# Reading a DUF1330 surface through a three-helix binder

The target today is a DUF1330 domain-containing protein from Actinomycetes, possibly one domain of a longer chain. DUF stands for "domain of unknown function", so the surface itself has to do the teaching.

The target sequence is: MSTDSGLPPDDRCTVDPRRGQFAQLSALPPDEPVTMLNLLRYREVADYSGAEDLTPVEPITGAEAYRIYTEGAMPHLRAAGAQVISHGQCGPTVIGPADEEWDSILIVRYPNPAAFVDMVKAPEYQSLSRHRTAALADARLIATSV

The site we follow is made of strands, loops and one stretch of helix. The strands supply Arg41, Tyr42, Gln89 and Asp103. The loops bring Glu44 and Val45, then the run from Glu58 to Thr61, then Cys90, Gly91 and Pro92, and finally Glu101 and Trp102. Ala63, Glu64 and Arg67 come from a helix. Acidic side chains are plentiful here, with small greasy patches between them.

The binder is a minibinder of 78 residues, mostly helical.

The starting sequence is: QSFFERMANILRRLIKTGSANYNLLRRIIRRFKEAAERGDKTAEKLYRYFKKLMEDNPGRDYQKVAEIMYRAIKEVLQ

Backbone model:
Amino acid sequence: MSTDSGLPPDDRCTVDPRRGQFAQLSALPPDEPVTMLNLLRYREVADYSGAEDLTPVEPITGAEAYRIYTEGAMPHLRAAGAQVISHGQCGPTVIGPADEEWDSILIVRYPNPAAFVDMVKAPEYQSLSRHRTAALADARLIATSV
Amino acid sequence: QSFFERMANILRRLIKTGSANYNLLRRIIRRFKEAAERGDKTAEKLYRYFKKLMEDNPGRDYQKVAEIMYRAIKEVLQ
Repeated sequence: MSTDSGLPPDDRCTVDPRRGQFAQLSALPPDEPVTMLNLLRYREVADYSGAEDLTPVEPITGAEAYRIYTEGAMPHLRAAGAQVISHGQCGPTVIGPADEEWDSILIVRYPNPAAFVDMVKAPEYQSLSRHRTAALADARLIATSV
Repeated sequence: QSFFERMANILRRLIKTGSANYNLLRRIIRRFKEAAERGDKTAEKLYRYFKKLMEDNPGRDYQKVAEIMYRAIKEVLQ
């Protein structure tokens, strides 16, 4: 419904897990590391309509909102035993749909799937991650083997 | 806020935070192309200027490109 005001302009754009997607992590080997691949595309202006208590005094960019999130997330990553493998800016898409663009990658390794799951479920992390939701126009988060 | 004010505000913040990059600036420039396609002749002039600025960007200094874009938009707004 191009007229559904509750959905992103492109239905394939997504920034948070949809129903059932997060639970798929239970199928991963529980005693092996998991490396999470993030592809990120920022909003031009961060959208705090879903987290009004966090709304900045003046509008900020999606990139700024994502930095607020990552800076606040660092203690949580450390407590989970996570290691940032790579964080980089994206250039042009060389192979992909004609208009596909990504702004950054973030690759983080967790000692096991439960370390990631427990971090994400923690209420303090969830409150912080609303900055991430405000920051992003689109994202992929893909579990990979080391 | 007008289109030009919105674009200027985005650029101001990218400059302030050092966050300008290839794809962010390219998307901003696309907004000017879209405005030009809707008939905005000022946006058309800025689009052509910004497109060339990105093409002629030796050293790939996106901070500097953002600063030039910002200044050009501010001149339109005065």

Every effect I report is computed, not measured: it comes from the interface score of a structure prediction model, and the structures are predictions too. Each design is compared with the template, meaning the best design so far.

## Helix 2 and the neighbouring loop

The first design carries R27M and R31H, both in helix 2 of the binder. It scores below the template, which stays as it is. Both mutations remove a long, positively charged arginine; methionine is neutral, and histidine is smaller and at most weakly charged. Neither the template nor this design has a confidently predicted pose, though, so there are no contacts to explain the drop.

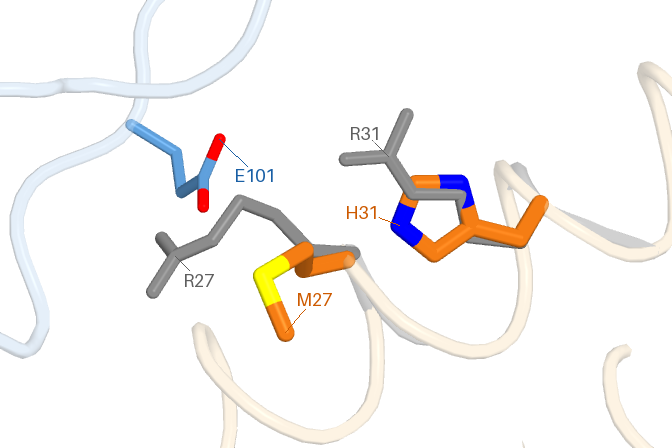
The R27M and R31H mutations, with the old side chains in gray, the new ones in orange and the target's Glu101 in blue; the old binder is laid onto the new pose. The close-ups each come from a single predicted structure, whose polar contacts are dashed; the description keeps to bonds found in a majority of the models.

The next design combines L24M in helix 2 with M54W in helix 3. It is expected to be a stronger binder, and it becomes the template. The model now places the binder with confidence: Met24 rests against the target's Tyr42 and Asp103, while Trp54 makes no steady contact with the target. A flexible, greasy methionine plausibly suits the face of Tyr42, but the two mutations arrive together, so the gain can't be assigned to either.

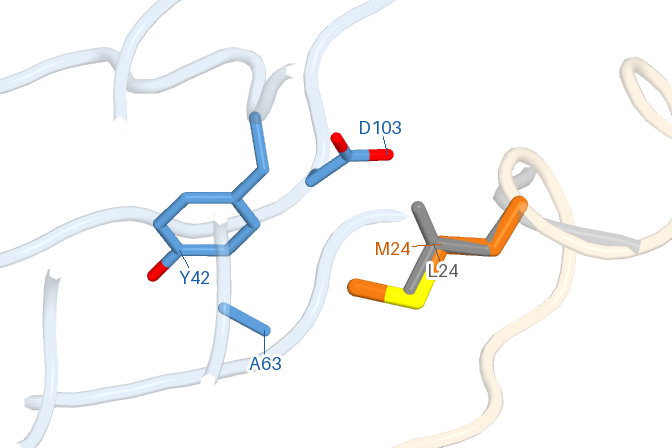
The L24M mutation beside the target's Tyr42, Ala63 and Asp103.

Now A20K, in the loop before helix 2, comes with R27V. The predicted effect is strongly negative, and the template stays. In the template, Ala20 only grazes Gln89, whereas Arg27 lies against Arg41 and forms salt bridges with Glu101 and Asp103. Valine has no charge to offer those two acids, which probably contributes to the loss. The confident pose disappears, so the share owed to A20K remains open.

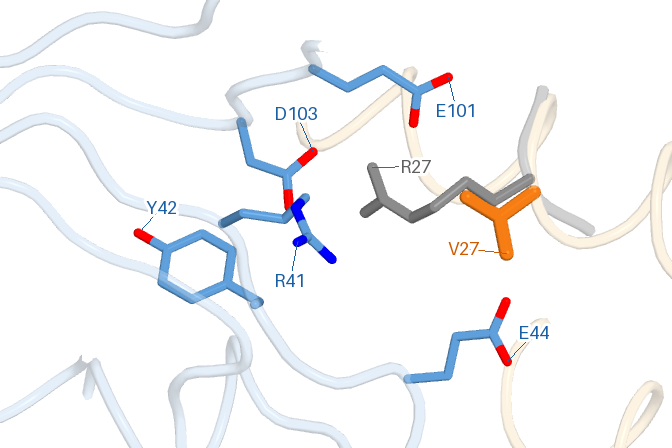
The R27V mutation near the target's Arg41, Tyr42, Glu44, Glu101 and Asp103, with the variant laid onto the earlier design's pose.

## Helix 1 joins the picture

A triple change follows: R12N in helix 1, with Y22F and R27H in helix 2. It is predicted to weaken binding severely, and the template is kept. Arg12 had a salt bridge with Glu58, Tyr22 covered Gly91 and Pro92, and Arg27 held its two acidic partners. None of these contacts survives in a confident pose. Losing positive charge at 12 and 27 likely matters, but nothing here separates that from the loss of tyrosine's hydroxyl.

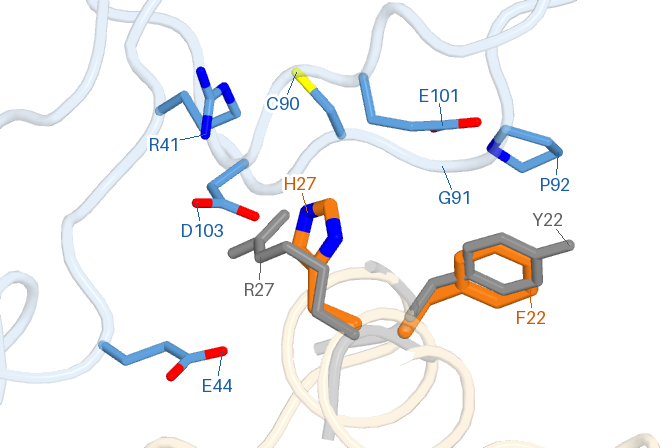
The Y22F and R27H mutations, drawn with the target's Arg41, Glu44, Cys90, Gly91, Pro92, Glu101 and Asp103.

The next design has I10L and R13L in helix 1 and M24A in helix 2. It scores far below the template, so nothing carries forward. Ile10 had been packing on Val45, Arg13 had been pairing with Glu58 and Glu64 while also covering Ile60, and Met24 had been sitting on Tyr42 and Asp103. Again the pose is lost. Leucine at 13 cannot answer two glutamates, and alanine at 24 is much smaller than methionine; either could plausibly hurt, and the trio can't be untangled.

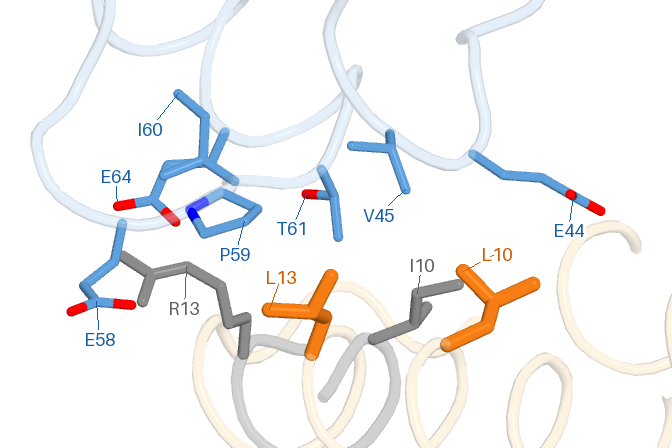
The I10L and R13L mutations, with the target's Glu44, Val45, Glu58, Pro59, Ile60, Thr61 and Glu64.

Y22E stands alone, in helix 2. This mutation is predicted to be harmful, and the template holds. Tyr22 had packed on Gly91 and Pro92; Glu22 only skims them, and the neighbouring Asn23 loses its packing on Glu101. An aromatic ring probably suits a glycine-proline surface better than a charged carboxylate does.

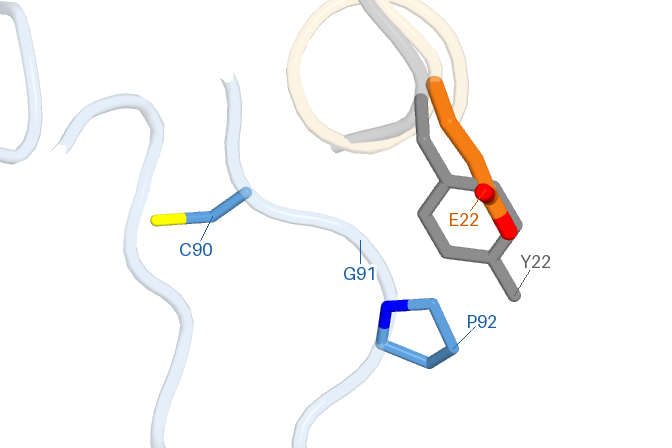
The Y22E mutation facing the target's Cys90, Gly91 and Pro92.

R13E in helix 1 is paired with R31Q in helix 2. Binding is predicted to weaken greatly, and the template is unchanged. Arg13 bridged Glu58 and Glu64, and Arg31 bridged Glu44. Glutamate at 13 sets negative charge against negative charge, a likely source of repulsion, while glutamine at 31 gives up its charge. With no confident pose left, their separate costs are unknown.

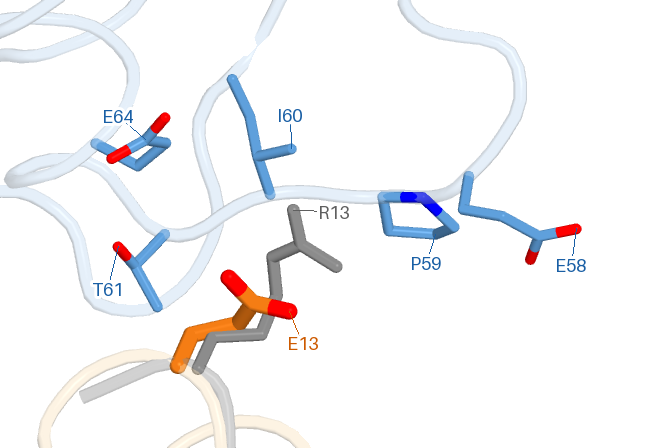
The R13E mutation near the target's Glu58, Pro59, Ile60, Thr61 and Glu64.

Then come I10A and R13M in helix 1, with R27K in helix 2. This design is expected to be a much weaker binder, and the template remains. Lysine keeps the positive charge at 27, so lost charge there can't be the explanation. Alanine, however, offers Val45 less greasy surface than isoleucine, and methionine leaves Glu58 and Glu64 without a charged partner. Those are the likelier suspects, though R27K isn't cleared, because the pose is lost as a whole.

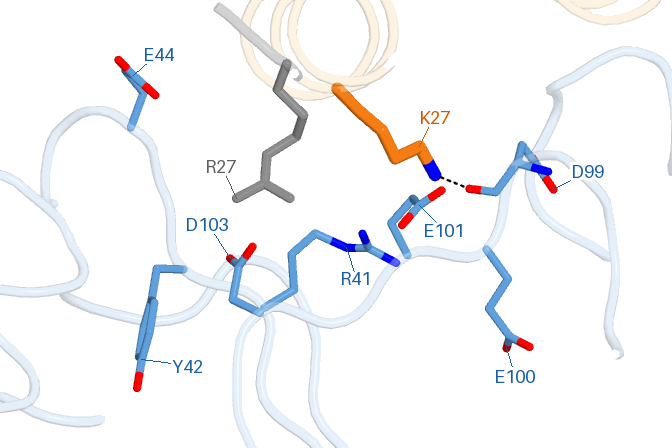
The R27K mutation, with the target's Arg41, Tyr42, Glu44, Asp99, Glu100, Glu101 and Asp103.

## Positions 10, 21 and 24

I10R is a single mutation in helix 1. The predicted effect is strongly negative, and the template stays put. Ile10 packs on Val45 in the template, and with arginine there the confident pose is gone. A charged side chain is probably a poor replacement for a greasy one against valine, even with acidic residues nearby. Here, at least, the effect belongs to one position.

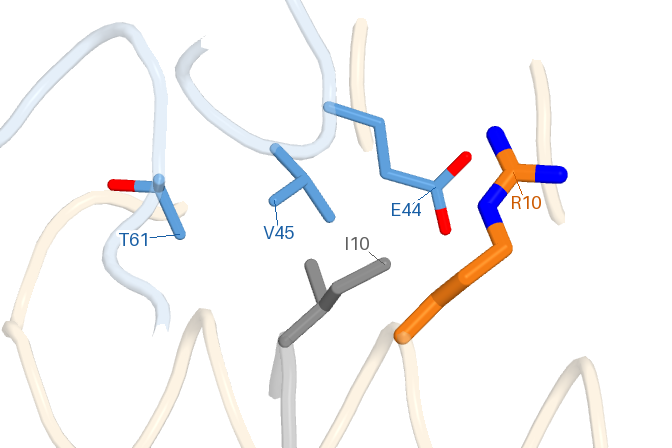
The I10R mutation beside the target's Glu44, Val45 and Thr61.

The next design holds N21D in the loop, plus M24L and R26K in helix 2. It scores below the template and isn't adopted. Asp21 still packs on Gln89 but loses the hydrogen bond that Asn21 made to the backbone of Asp103. Leu24 keeps Asp103 and lets go of Tyr42, and Lys26 merely brushes Glu101, where Arg26 had a salt bridge. Elsewhere, Leu14 gains packing on Thr61, while Asn23 trades its packing on Glu101 for a hydrogen bond to the backbone of Cys90. The losses seem to outweigh the gains, but the blame can't be divided.

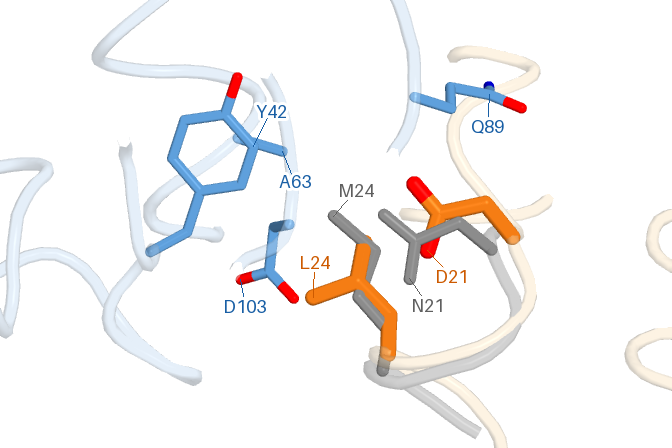
The N21D and M24L mutations, with the target's Tyr42, Ala63, Gln89 and Asp103.

M24K changes position 24 alone. It is predicted to be very harmful, and the template stands. Met24's contacts with Tyr42 and Asp103 no longer appear in any confident pose. One might expect lysine to welcome Asp103, yet it doesn't rescue the design; a charged chain is probably a poor substitute for methionine's greasy one here.

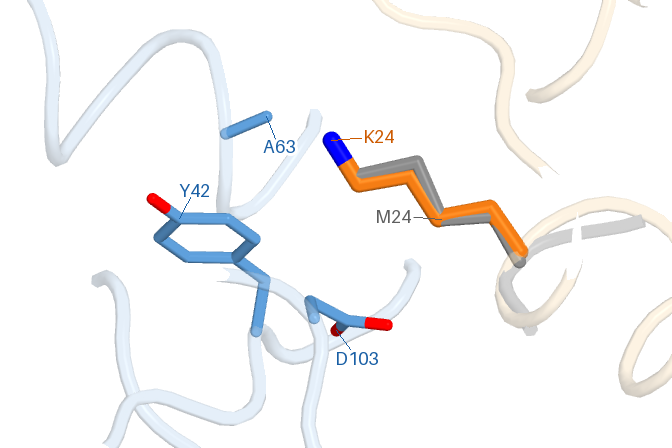
The M24K mutation near the target's Tyr42, Ala63 and Asp103, with the variant laid onto the earlier design's pose.

N21A is also a single mutation, in the loop. It is predicted to strengthen binding and becomes the template. Ala21 still packs on Gln89, yet the hydrogen bond to the backbone of Asp103 is gone. The contacts alone therefore don't explain the improvement.

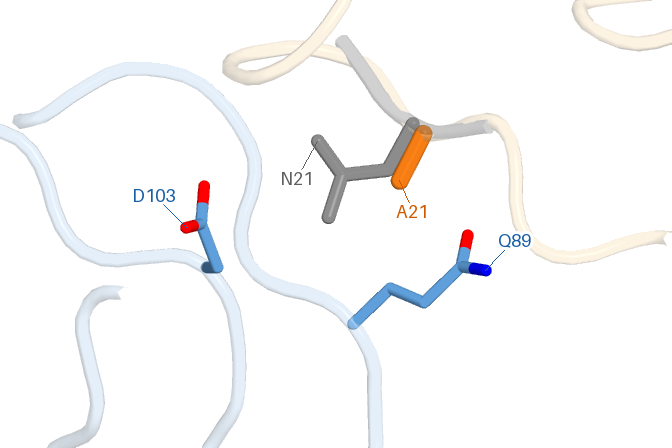
The N21A mutation beside the target's Gln89 and Asp103.

R13Y in helix 1 now meets A21Q in the loop. The design scores far below the template, which is retained. Arg13 is busy in this template: it bridges Glu58 and Glu64, packs on Ile60, and hydrogen-bonds to the backbone of Pro59. Tyrosine is aromatic but uncharged, so it can't replace those salt bridges. Ala21 had packed on Gln89, and the larger glutamine may add to the trouble, but the lost pose hides how much.

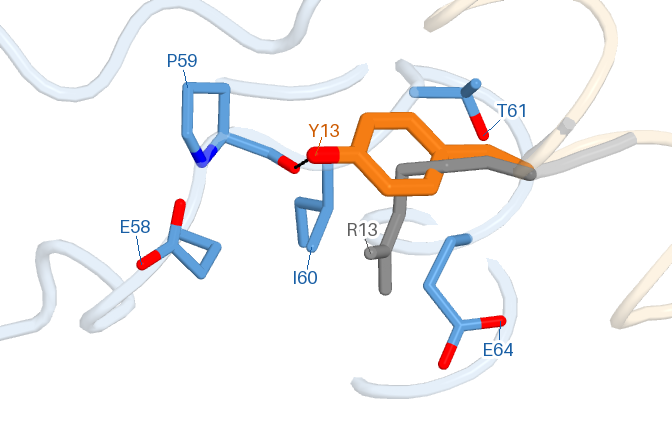
The R13Y mutation, with the target's Glu58, Pro59, Ile60, Thr61 and Glu64.

## Around Glu101 and Glu44

Next, R26K in helix 2 is joined by T42D in helix 3. The pair is predicted to be harmless, with no real change in either direction, and the template isn't replaced. Lys26 has only slight contact with Glu101, in place of arginine's salt bridge, and position 42 has no steady target contact before or after. The bridge from Arg26 may simply count for little, since other arginines also reach Glu101.

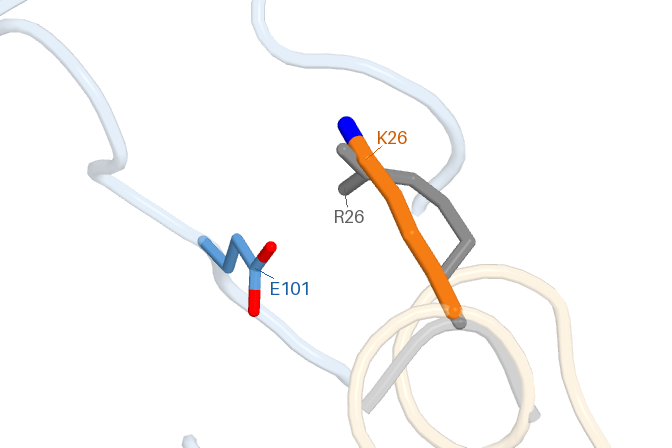
The R26K mutation next to the target's Glu101.

The following design brings together M7Y in helix 1, R26K in helix 2 and D61S in a loop. The predicted effect is strongly positive, and all three mutations enter the template. Met7 had no steady contact with the target; Tyr7 packs on Glu44 and hydrogen-bonds to it. Arg6 also gains a salt bridge with Glu44, and Leu14 now packs on Thr61. Lys26 still does little, and position 61 touches nothing steadily. Tyrosine's mix of ring and hydroxyl is a plausible contributor, but no design tests M7Y alone.

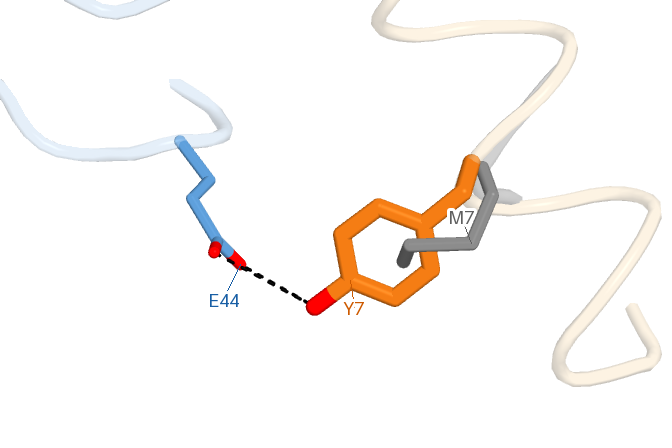
The M7Y mutation beside the target's Glu44.

Y7W and L14F, both in helix 1, come next. This design is expected to be a weaker binder, and the template is kept. Trp7 still packs on Glu44 but loses the hydrogen bond, while Phe14 stays on Thr61 as leucine did. Ile10 adds packing on Glu44 and Arg13 adds packing on Thr61, without making up the difference. The missing hydrogen bond is a reasonable suspect, though L14F may share the cost.

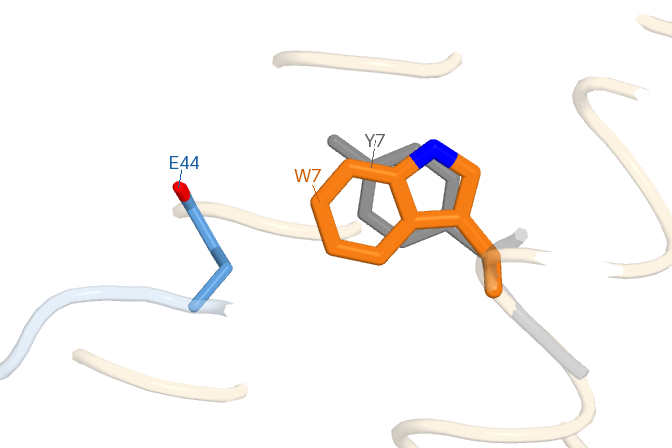
The Y7W mutation against the target's Glu44.

The best design overall is therefore the one that took up M7Y, R26K and D61S, on top of L24M, M54W and N21A. It is predicted to be a far stronger binder than the starting design.

The final sequence is: QSFFERYANILRRLIKTGSAAYNMLKRIIRRFKEAAERGDKTAEKLYRYFKKLWEDNPGRSYQKVAEIMYRAIKEVLQ

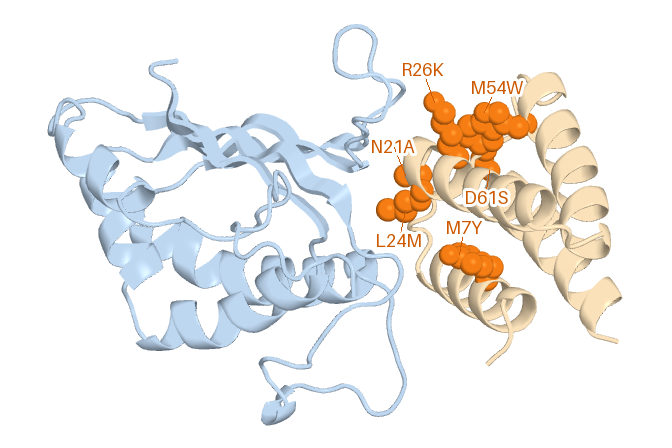
The whole final complex, with the target in pale blue, the binder in pale orange, and the side chains that differ from the start as orange spheres.

## What this target wants from a binder

The predictions favor a positively charged binder face with a few well-placed greasy and aromatic residues. In helix 1, arginine at 13 answers Glu58 and Glu64; leucine, methionine, glutamate and tyrosine all coincide with large losses there, though always alongside other mutations. In helix 2, Arg27 faces Glu101 and Asp103, and Arg31 faces Glu44. Replacing them never helps, but neither is tested alone, and even lysine at 27 appears only in a failing combination.

Position 10 favors isoleucine against Val45, and arginine is clearly disfavored. Position 24 favors methionine over Tyr42 and Asp103: lysine alone is very costly, while leucine and alanine look worse only in company. Position 22 favors an aromatic tyrosine on Gly91 and Pro92, not glutamate. Position 21 favors a small alanine beside Gln89, for reasons the contacts leave open. Position 7 appears to favor tyrosine at Glu44, and position 26 tolerates lysine.

What to avoid, then, is negative charge facing the acidic patches, and charge of either sign where the binder needs a greasy or aromatic contact. All of this is advice from a model; whether any of these designs binds is still unknown.